# Sequence variation in a computed minibinder against a bacterial methylated-DNA–protein-cysteine methyltransferase

Cys108 of the target sits late in a helix, beside the acidic Asp107, and gives the site a small, weakly polar contact point. It is not the catalytic cysteine, which lies further along the chain in a Pro-Cys-His-Arg motif. Around it are Ala90 and Ser93 on a neighbouring helix, a loop carrying Pro95, Glu98 and Leu100, and a greasy patch at Leu74, Leu76 and Leu78. The target is the bacterial methylated-DNA–protein-cysteine methyltransferase, or one domain of it.

Target sequence: MTARFESPIGRMSVTSSDQGLCYVGLPRANGRGLEGWRRRHAIEESHTVGGDSNREAIEQIVSFLDGRRERFDLALDLRGTPFQIEVYEAVASIPYGERLSYGAIADCIGRPAAVRAVGMANGANPLPLIIPCHRVVGKDGQLQGYSGGLGLKRKLLAMESASVTRQGAFL

The binder is a 70-residue minibinder. Its N-terminal loop lies along the leucine patch, helix 1 faces Ala90, Asp107 and Cys108, and helix 2 runs over Ala104 and the Pro95–Leu100 loop.

Starting parent sequence: MRIGERFKSLAERLKMFRRGAPNAIRRGDTEIAIEIYHIASVVFERTPNPDAEAKRVLLRIENELREALR

This is the structural model for those sequences.
Amino acid sequence: MTARFESPIGRMSVTSSDQGLCYVGLPRANGRGLEGWRRRHAIEESHTVGGDSNREAIEQIVSFLDGRRERFDLALDLRGTPFQIEVYEAVASIPYGERLSYGAIADCIGRPAAVRAVGMANGANPLPLIIPCHRVVGKDGQLQGYSGGLGLKRKLLAMESASVTRQGAFL
Amino acid sequence: MRIGERFKSLAERLKMFRRGAPNAIRRGDTEIAIEIYHIASVVFERTPNPDAEAKRVLLRIENELREALR
Repeated sequence: MTARFESPIGRMSVTSSDQGLCYVGLPRANGRGLEGWRRRHAIEESHTVGGDSNREAIEQIVSFLDGRRERFDLALDLRGTPFQIEVYEAVASIPYGERLSYGAIADCIGRPAAVRAVGMANGANPLPLIIPCHRVVGKDGQLQGYSGGLGLKRKLLAMESASVTRQGAFL
Repeated sequence: MRIGERFKSLAERLKMFRRGAPNAIRRGDTEIAIEIYHIASVVFERTPNPDAEAKRVLLRIENELREALR
């Protein structure tokens, strides 16, 4: 089941199965995102169930984008190759307001030679925001790419940094 | 699986970081090792009541980085 909604960053979509949230569509992504994901995972829409999951996901995504939430509490149906899952687990460990390089992720998953493949897996993330692929950056802080565009990646990083700075301003 | 319960326990997340920092150090990439230690420290600081295993893993990362910077 796919639901579309307006958010602080524009029109978004969420797709859920009976197992949980399986896809998040960012505004004005390169088109094809949900369609491409369905083809790769051989998913037919007739098997999608999860009305309450979509409502819960929408509420948390909007709250996150409004800066009212830093962490998500959602049931997920995360699909990918074993390598992709390793990458997403490492990316999910990056705290709000922090970032890691692609090389650091590769080292953490025990695959130091796989930096390019880490970048590809990060870019293929079906659950942006929830799995915080925007927190993975290039060496020296360069933004290498993002499914929602570099402008959005920059805005998300700036939002998270500003929130952490306000909390730590007294220190 | 539920993201709020997270993918890995605190100890498992710190062990992942403990693996990563030596890999970077062996390669001579101390900047990446420092990145990983910083993130491990933040994860530890934000977790209430860390167990003894988590504390030992963090101390190991710190010692390995200190020796590599010598």

All structures and binding effects here are computed, not measured, and experiments could disagree with them.

## 1. Ala24Pro/Ile39Leu

Ala24Pro/Ile39Leu likely makes the binder much looser than the parent sequence, which is retained. In the parent, Ala24 on helix 1 only grazes the target's Asp107, while Ile39 on helix 2 rests against Pro95, Glu98 and Leu100. The mutant yields no dependable bound arrangement, so its new contacts cannot be read. Proline fits poorly within a helix, which may contribute, but the two mutations are not separated.

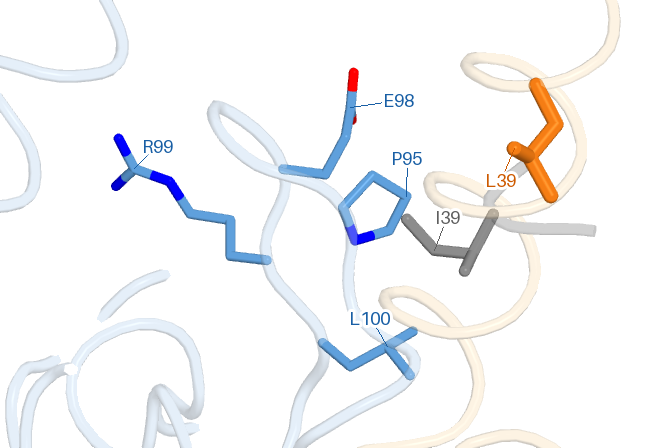
Binder mutation Ile39Leu laid onto the parent's pose, with the old side chain in gray, the new one in orange and target residues Pro95, Glu98, Arg99 and Leu100 in blue. Only one of the repeated predictions is pictured each time, with dashes for its possible hydrogen bonds; a bond that most other predictions lack is treated as absent in the text.

## 2. Ile3Ala/Ala24Ser

Ile3Ala/Ala24Ser appears, by prediction, to impair binding to the target severely, and the parent sequence stands. Ile3, in the N-terminal loop, covers the target's Phe72, Leu76 and Ile130 and pairs backbone to backbone with Leu74. Ala24 has only its slight touch on Asp107. Again the model finds no reliable pose. Alanine offers less greasy surface than isoleucine, but the contacts do not show which mutation matters.

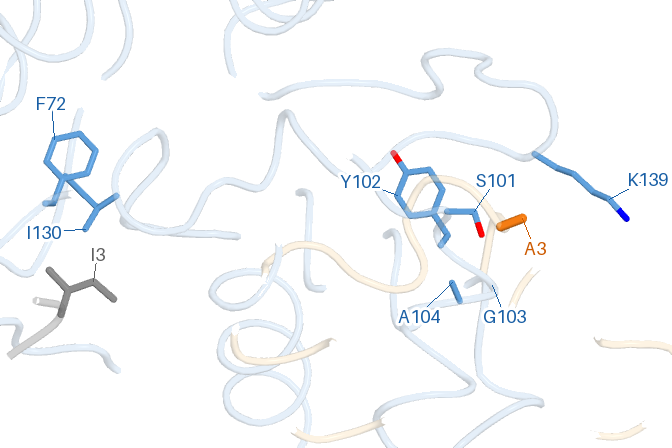
Binder mutation Ile3Ala laid onto the parent's pose, near target residues Phe72, Ser101, Tyr102, Gly103, Ala104, Ile130 and Lys139.

## 3. Ile3Ala/Glu35Lys

Predicted affinity annotation (Ile3Ala/Glu35Lys): improvement over the parent sequence. The mutant becomes the new parent. Ala3 keeps the backbone pairing with the target's Leu74 and still meets Leu76, but gives up Phe72 and Ile130. On helix 2, Glu35 had touched Leu100 and hydrogen-bonded to Ser101; Lys35 instead forms a salt bridge with Glu98. Replacing a negative charge with a positive one near this acidic residue plausibly helps, though the pair was tested together. The binder's Phe7 also gains Leu76.

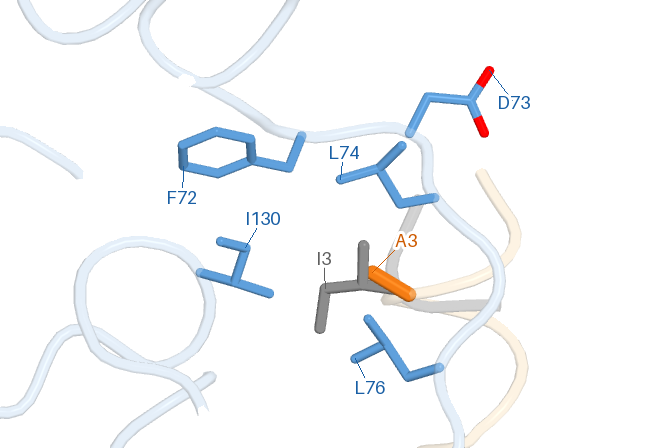
Binder mutation Ile3Ala beside target residues Phe72, Asp73, Leu74, Leu76 and Ile130.

## 4. Met16Phe/Phe17Leu/Ile32Arg/Ile39Leu

All told, the Met16Phe/Phe17Leu/Ile32Arg/Ile39Leu variant is predicted to bind the target far more weakly, so the parent sequence does not change. On helix 1, Phe16 trades the target's Cys108 for Glu89 while keeping Ala90, and Leu17 keeps Ser93 but loses Cys108. On helix 2, Arg32 gains a salt bridge with Asp107 but leaves Lys139, and Leu39 retains all the contacts of Ile39. Elsewhere, the salt bridges from Lys8 to Glu89 and Asp29 to Lys139 vanish, while Arg6 gains one to Glu89. Arginine's positive charge near Lys139 may be unfavourable; no single mutation can be blamed.

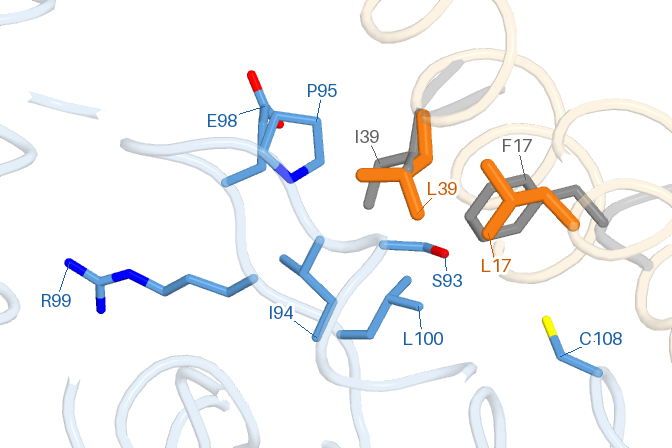
Binder mutations Ile39Leu and Phe17Leu with target residues Ser93, Ile94, Pro95, Glu98, Arg99, Leu100 and Cys108.

## 5. Phe7Tyr/Met16Gln

Computed Phe7Tyr/Met16Gln vs. the parent sequence; outcome strongly negative for binding. The parent is kept. Phe7, in the N-terminal loop, fills a largely greasy spot formed by the target's Leu76, Leu78, Glu89, Ala92 and Ile131; Tyr7 holds none of these steadily. On helix 1, Gln16 stays against Ala90 but loses Cys108. Both mutations add polarity where the parent makes mostly nonpolar contacts, a likely cost, though their shares are unknown.

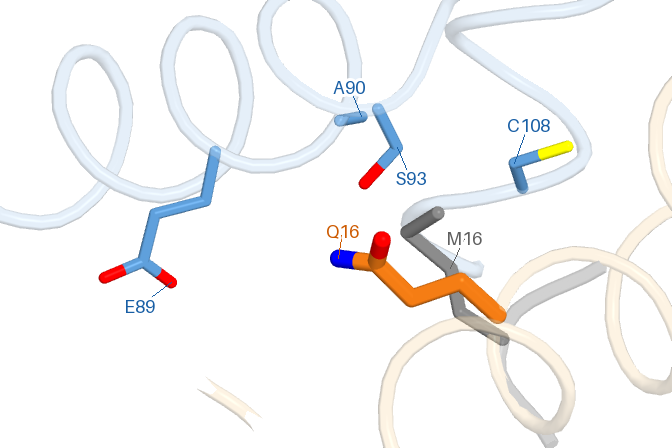
Binder mutation Met16Gln near target residues Glu89, Ala90, Ser93 and Cys108.

## 6. Phe17Leu/Val43Met

Phe17Leu/Val43Met likely makes the binder looser than the parent sequence, which is carried on unaltered. Phe17 on helix 1 sits against the target's Ser93 and Cys108, whereas Leu17 merely skims Cys108. On helix 2, Val43 touches Pro95, but Met43 shifts to Ser93. The binder's Ile36 also loses Ala104, while the Arg19 side chain gains a hydrogen bond to the backbone of Ile109. Leucine is smaller than phenylalanine and lacks its ring, which may explain part of the loss.

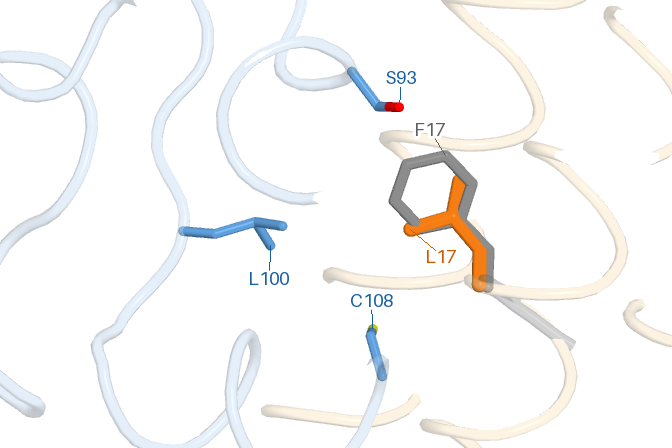
Binder mutation Phe17Leu beside target residues Ser93, Leu100 and Cys108.

## 7. Arg6Asn/Ile32Thr

Arg6Asn/Ile32Thr appears, by prediction, to improve binding to the target, and this mutant is the next parent sequence. In the N-terminal loop, Arg6 had no lasting contact; Asn6 lightly meets the target's Ala92 and Ser93. On helix 2, Thr32 keeps Ala104 but releases Lys139, which now forms a salt bridge with the binder's Glu31. An acidic partner may suit Lys139 better than the greasy isoleucine did, but the two mutations arrive together.

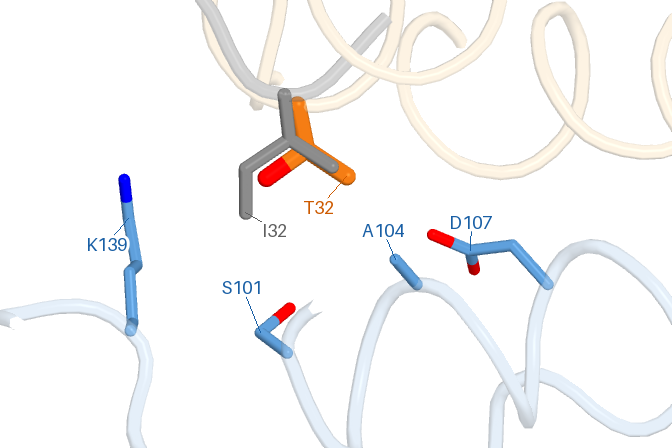
Binder mutation Ile32Thr with target residues Ser101, Ala104, Asp107 and Lys139.

## 8. Met16Leu/Ile39Trp

Predicted affinity annotation (Met16Leu/Ile39Trp): large decline from the parent sequence, which remains in place. Met16 on helix 1 lies against the target's Ala90 and Cys108; Leu16 has only faint contact with them and Ser93. On helix 2, Trp39 keeps Pro95 and Leu100, exchanging Glu98 for Ile94. Arg13 loses Ser93, Phe17 loses Cys108, and the Glu31–Lys139 salt bridge disappears. Tryptophan's much greater bulk may disturb the surrounding fit, although Met16Leu could contribute too.

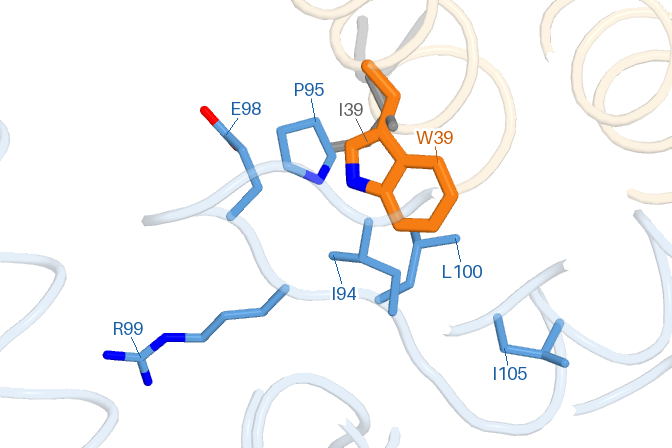
Binder mutation Ile39Trp near target residues Ile94, Pro95, Glu98, Arg99, Leu100 and Ile105.

## 9. Ala24Leu/Glu31Gln

All told, the Ala24Leu/Glu31Gln variant is predicted to bind the target more weakly, and the parent sequence persists. On helix 1, Leu24 makes fuller contact with the target's Asp107, but nearby Asn23 loses both its hydrogen bond to that residue's backbone and its packing there. On helix 2, Gln31 no longer reaches Lys139. Glutamine is uncharged and cannot replace glutamate's salt bridge, a plausible partial cause.

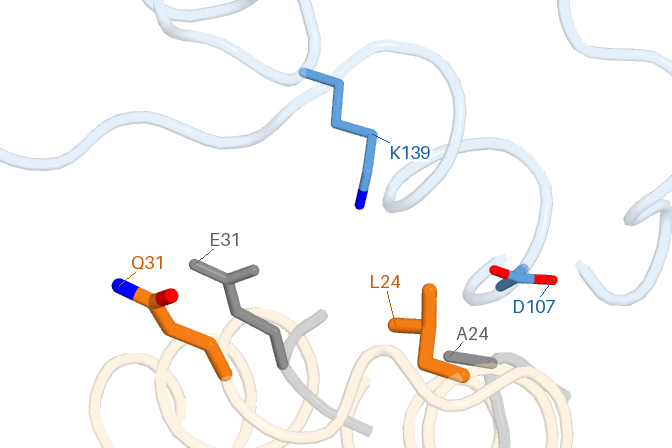
Binder mutations Ala24Leu and Glu31Gln with target residues Asp107 and Lys139.

## 10. Phe17Asn/Arg27Gly

Computed Phe17Asn/Arg27Gly vs. the parent sequence; outcome strongly negative for binding. The parent is not replaced. Both positions lie on helix 1. Phe17 contacts the target's Ser93 and Cys108, but Asn17 only glances off Cys108. Arg27 forms a salt bridge with Asp107, and Gly27 reaches nothing. Arg19 picks up contacts with Cys108, Ile109 and Gly110. Losing an aromatic side chain and a charge partner together probably costs more than these gains return.

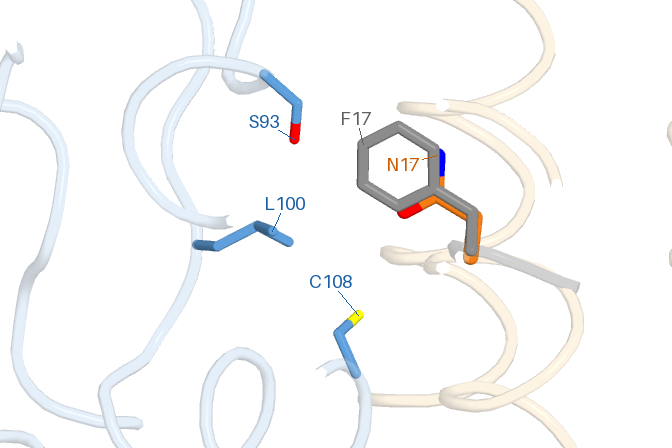
Binder mutation Phe17Asn beside target residues Ser93, Leu100 and Cys108.

## 11. Phe7Leu/Lys8Leu/Pro22Arg/Asn23Ile

Phe7Leu/Lys8Leu/Pro22Arg/Asn23Ile likely makes a tighter binder than the parent sequence, and takes its place as parent. In the N-terminal loop, Leu7 keeps the target's Glu89 and Ala92 but loses Leu76 and Ile131; Leu8 still rests on Glu89, without the former salt bridge. On helix 1, residue 22 has no steady contact before or after. Ile23 gives up a hydrogen bond to the Asp107 backbone, stays against Asp107 and Pro112, and adds Gly110. A greasy side chain may suit Pro112, but the four effects are not separated.

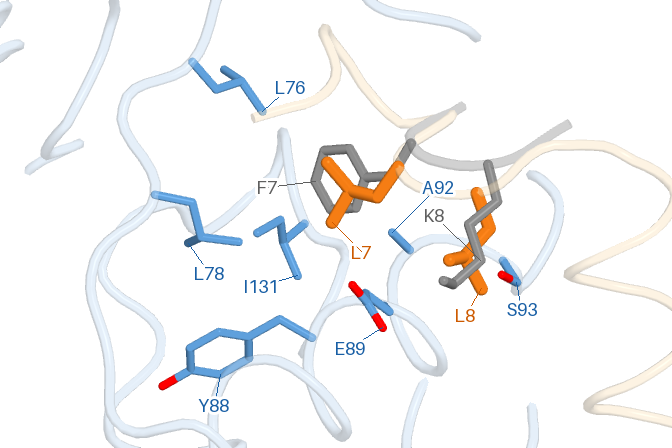
Binder mutations Phe7Leu and Lys8Leu near target residues Leu76, Leu78, Tyr88, Glu89, Ala92, Ser93 and Ile131.

## 12. Gly20Phe/Ile36Met/Val42Lys/Val43Trp

Gly20Phe/Ile36Met/Val42Lys/Val43Trp appears, by prediction, to impair binding to the target severely, leaving the parent sequence as it was. Gly20 on helix 1 lightly meets the target's Asp107 and Cys108. On helix 2, Ile36 lies against Ala104 and Cys108, Val42 against Pro95 and Glu98, and Val43 against Pro95. No trustworthy pose emerges for the mutant. Phenylalanine and tryptophan add considerable bulk, a possible cause, but the four mutations cannot be untangled.

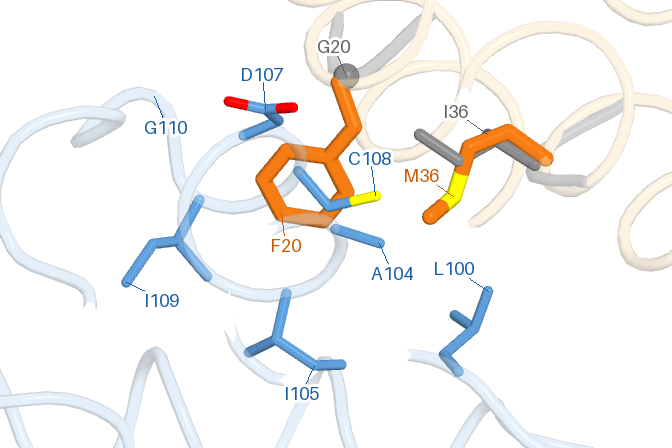
Binder mutations Gly20Phe and Ile36Met laid onto the parent's pose, near target residues Leu100, Ala104, Ile105, Asp107, Cys108, Ile109 and Gly110.

## 13. Glu5Tyr/Asn6Asp/Lys35Asp/Val42Asn

Predicted affinity annotation (Glu5Tyr/Asn6Asp/Lys35Asp/Val42Asn): no clear departure from the parent sequence, which is retained. In the N-terminal loop, Tyr5 loses a faint touch on the target's Arg71, and residue 6 remains without steady contact. On helix 2, Asp35 loses the salt bridge with Glu98 and just reaches Leu100, whereas Asn42 stays on Pro95 and hydrogen-bonds to Glu98. That new polar contact may offset the lost charge pair.

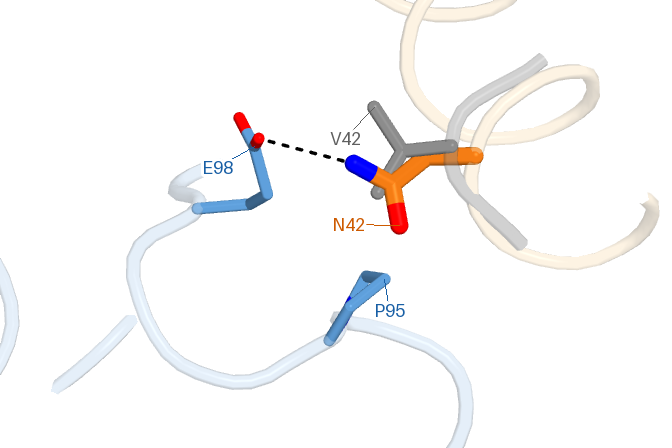
Binder mutation Val42Asn with target residues Pro95 and Glu98.

## 14. Met16Phe/Lys35Asp

All told, the Met16Phe/Lys35Asp variant is predicted to bind the target more weakly, so the parent sequence continues. On helix 1, Phe16 keeps the target's Ala90 and Cys108 and adds Ile109. On helix 2, Asp35 gives up the salt bridge with Glu98 for a marginal touch on Leu100. Leu7 also loses Glu89. Placing a negative charge near Glu98 is a plausible cost, but Met16Phe may share in it.

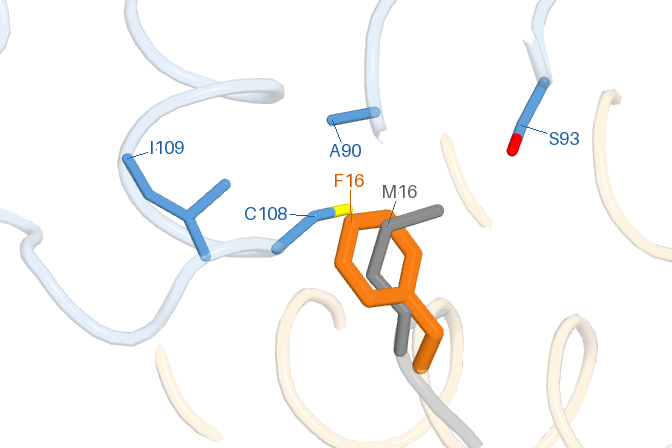
Binder mutation Met16Phe beside target residues Ala90, Ser93, Cys108 and Ile109.

## 15. Leu7Phe/Arg19Trp

Computed Leu7Phe/Arg19Trp vs. the parent sequence; outcome roughly flat for binding. The parent is unchanged. In the N-terminal loop, Phe7 holds the target's Glu89 and Ala92 and adds Leu76, Leu78 and Ile131. On helix 1, Trp19 stays against Gly110 but loses arginine's hydrogen bond to the Cys108 backbone. Added greasy contact and a lost polar one may cancel out.

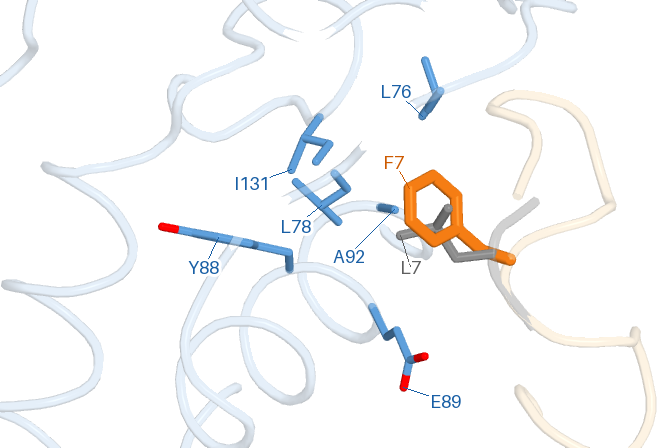
Binder mutation Leu7Phe near target residues Leu76, Leu78, Tyr88, Glu89, Ala92 and Ile131.

## The overall best design

The best predicted binder is the Phe7Leu/Lys8Leu/Pro22Arg/Asn23Ile mutant, which also carries Ile3Ala, Arg6Asn, Ile32Thr and Glu35Lys from earlier parents. It is predicted to bind far better than the starting design.

Final sequence: MRAGENLLSLAERLKMFRRGARIAIRRGDTETAIKIYHIASVVFERTPNPDAEAKRVLLRIENELREALR

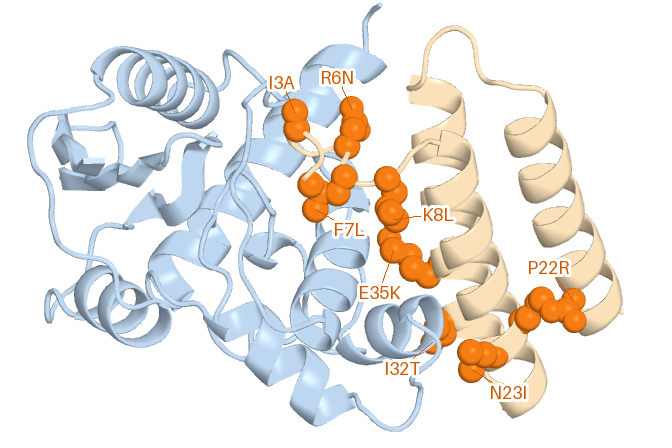
The whole final complex, with the target in pale blue, the binder in pale orange and the side chains that differ from the start as orange spheres.

## What this target wants from a binder

Every trial combines mutations, so these lessons describe what the predictions favor, not proven single effects. On helix 1, they favor Met16 against Ala90 and Cys108, and Phe17 against Ser93; every replacement tried at either position belongs to a weaker mutant. Arg27 suits acidic Asp107, and Ile23 is a good greasy partner for Pro112. Position 24 looks best left as a small alanine.

On helix 2, Ile39 is the favored fit for Pro95, Glu98 and Leu100; leucine and tryptophan appear only in weaker mutants. Position 35 favors a positive charge toward Glu98, though aspartate is tolerated in one combination. Val42 can apparently give way to asparagine, and a small threonine serves at position 32 beside Ala104. An acidic residue near Lys139 seems useful, but the best design keeps Asp29 there and not the Glu31 salt bridge.

In the N-terminal loop, position 7 wants a greasy side chain, leucine or phenylalanine, and alanine suffices at position 3 in the best design. The main things to avoid are polar replacements at positions 7, 16 and 17, and, more tentatively, large side chains at positions 20, 39 and 43.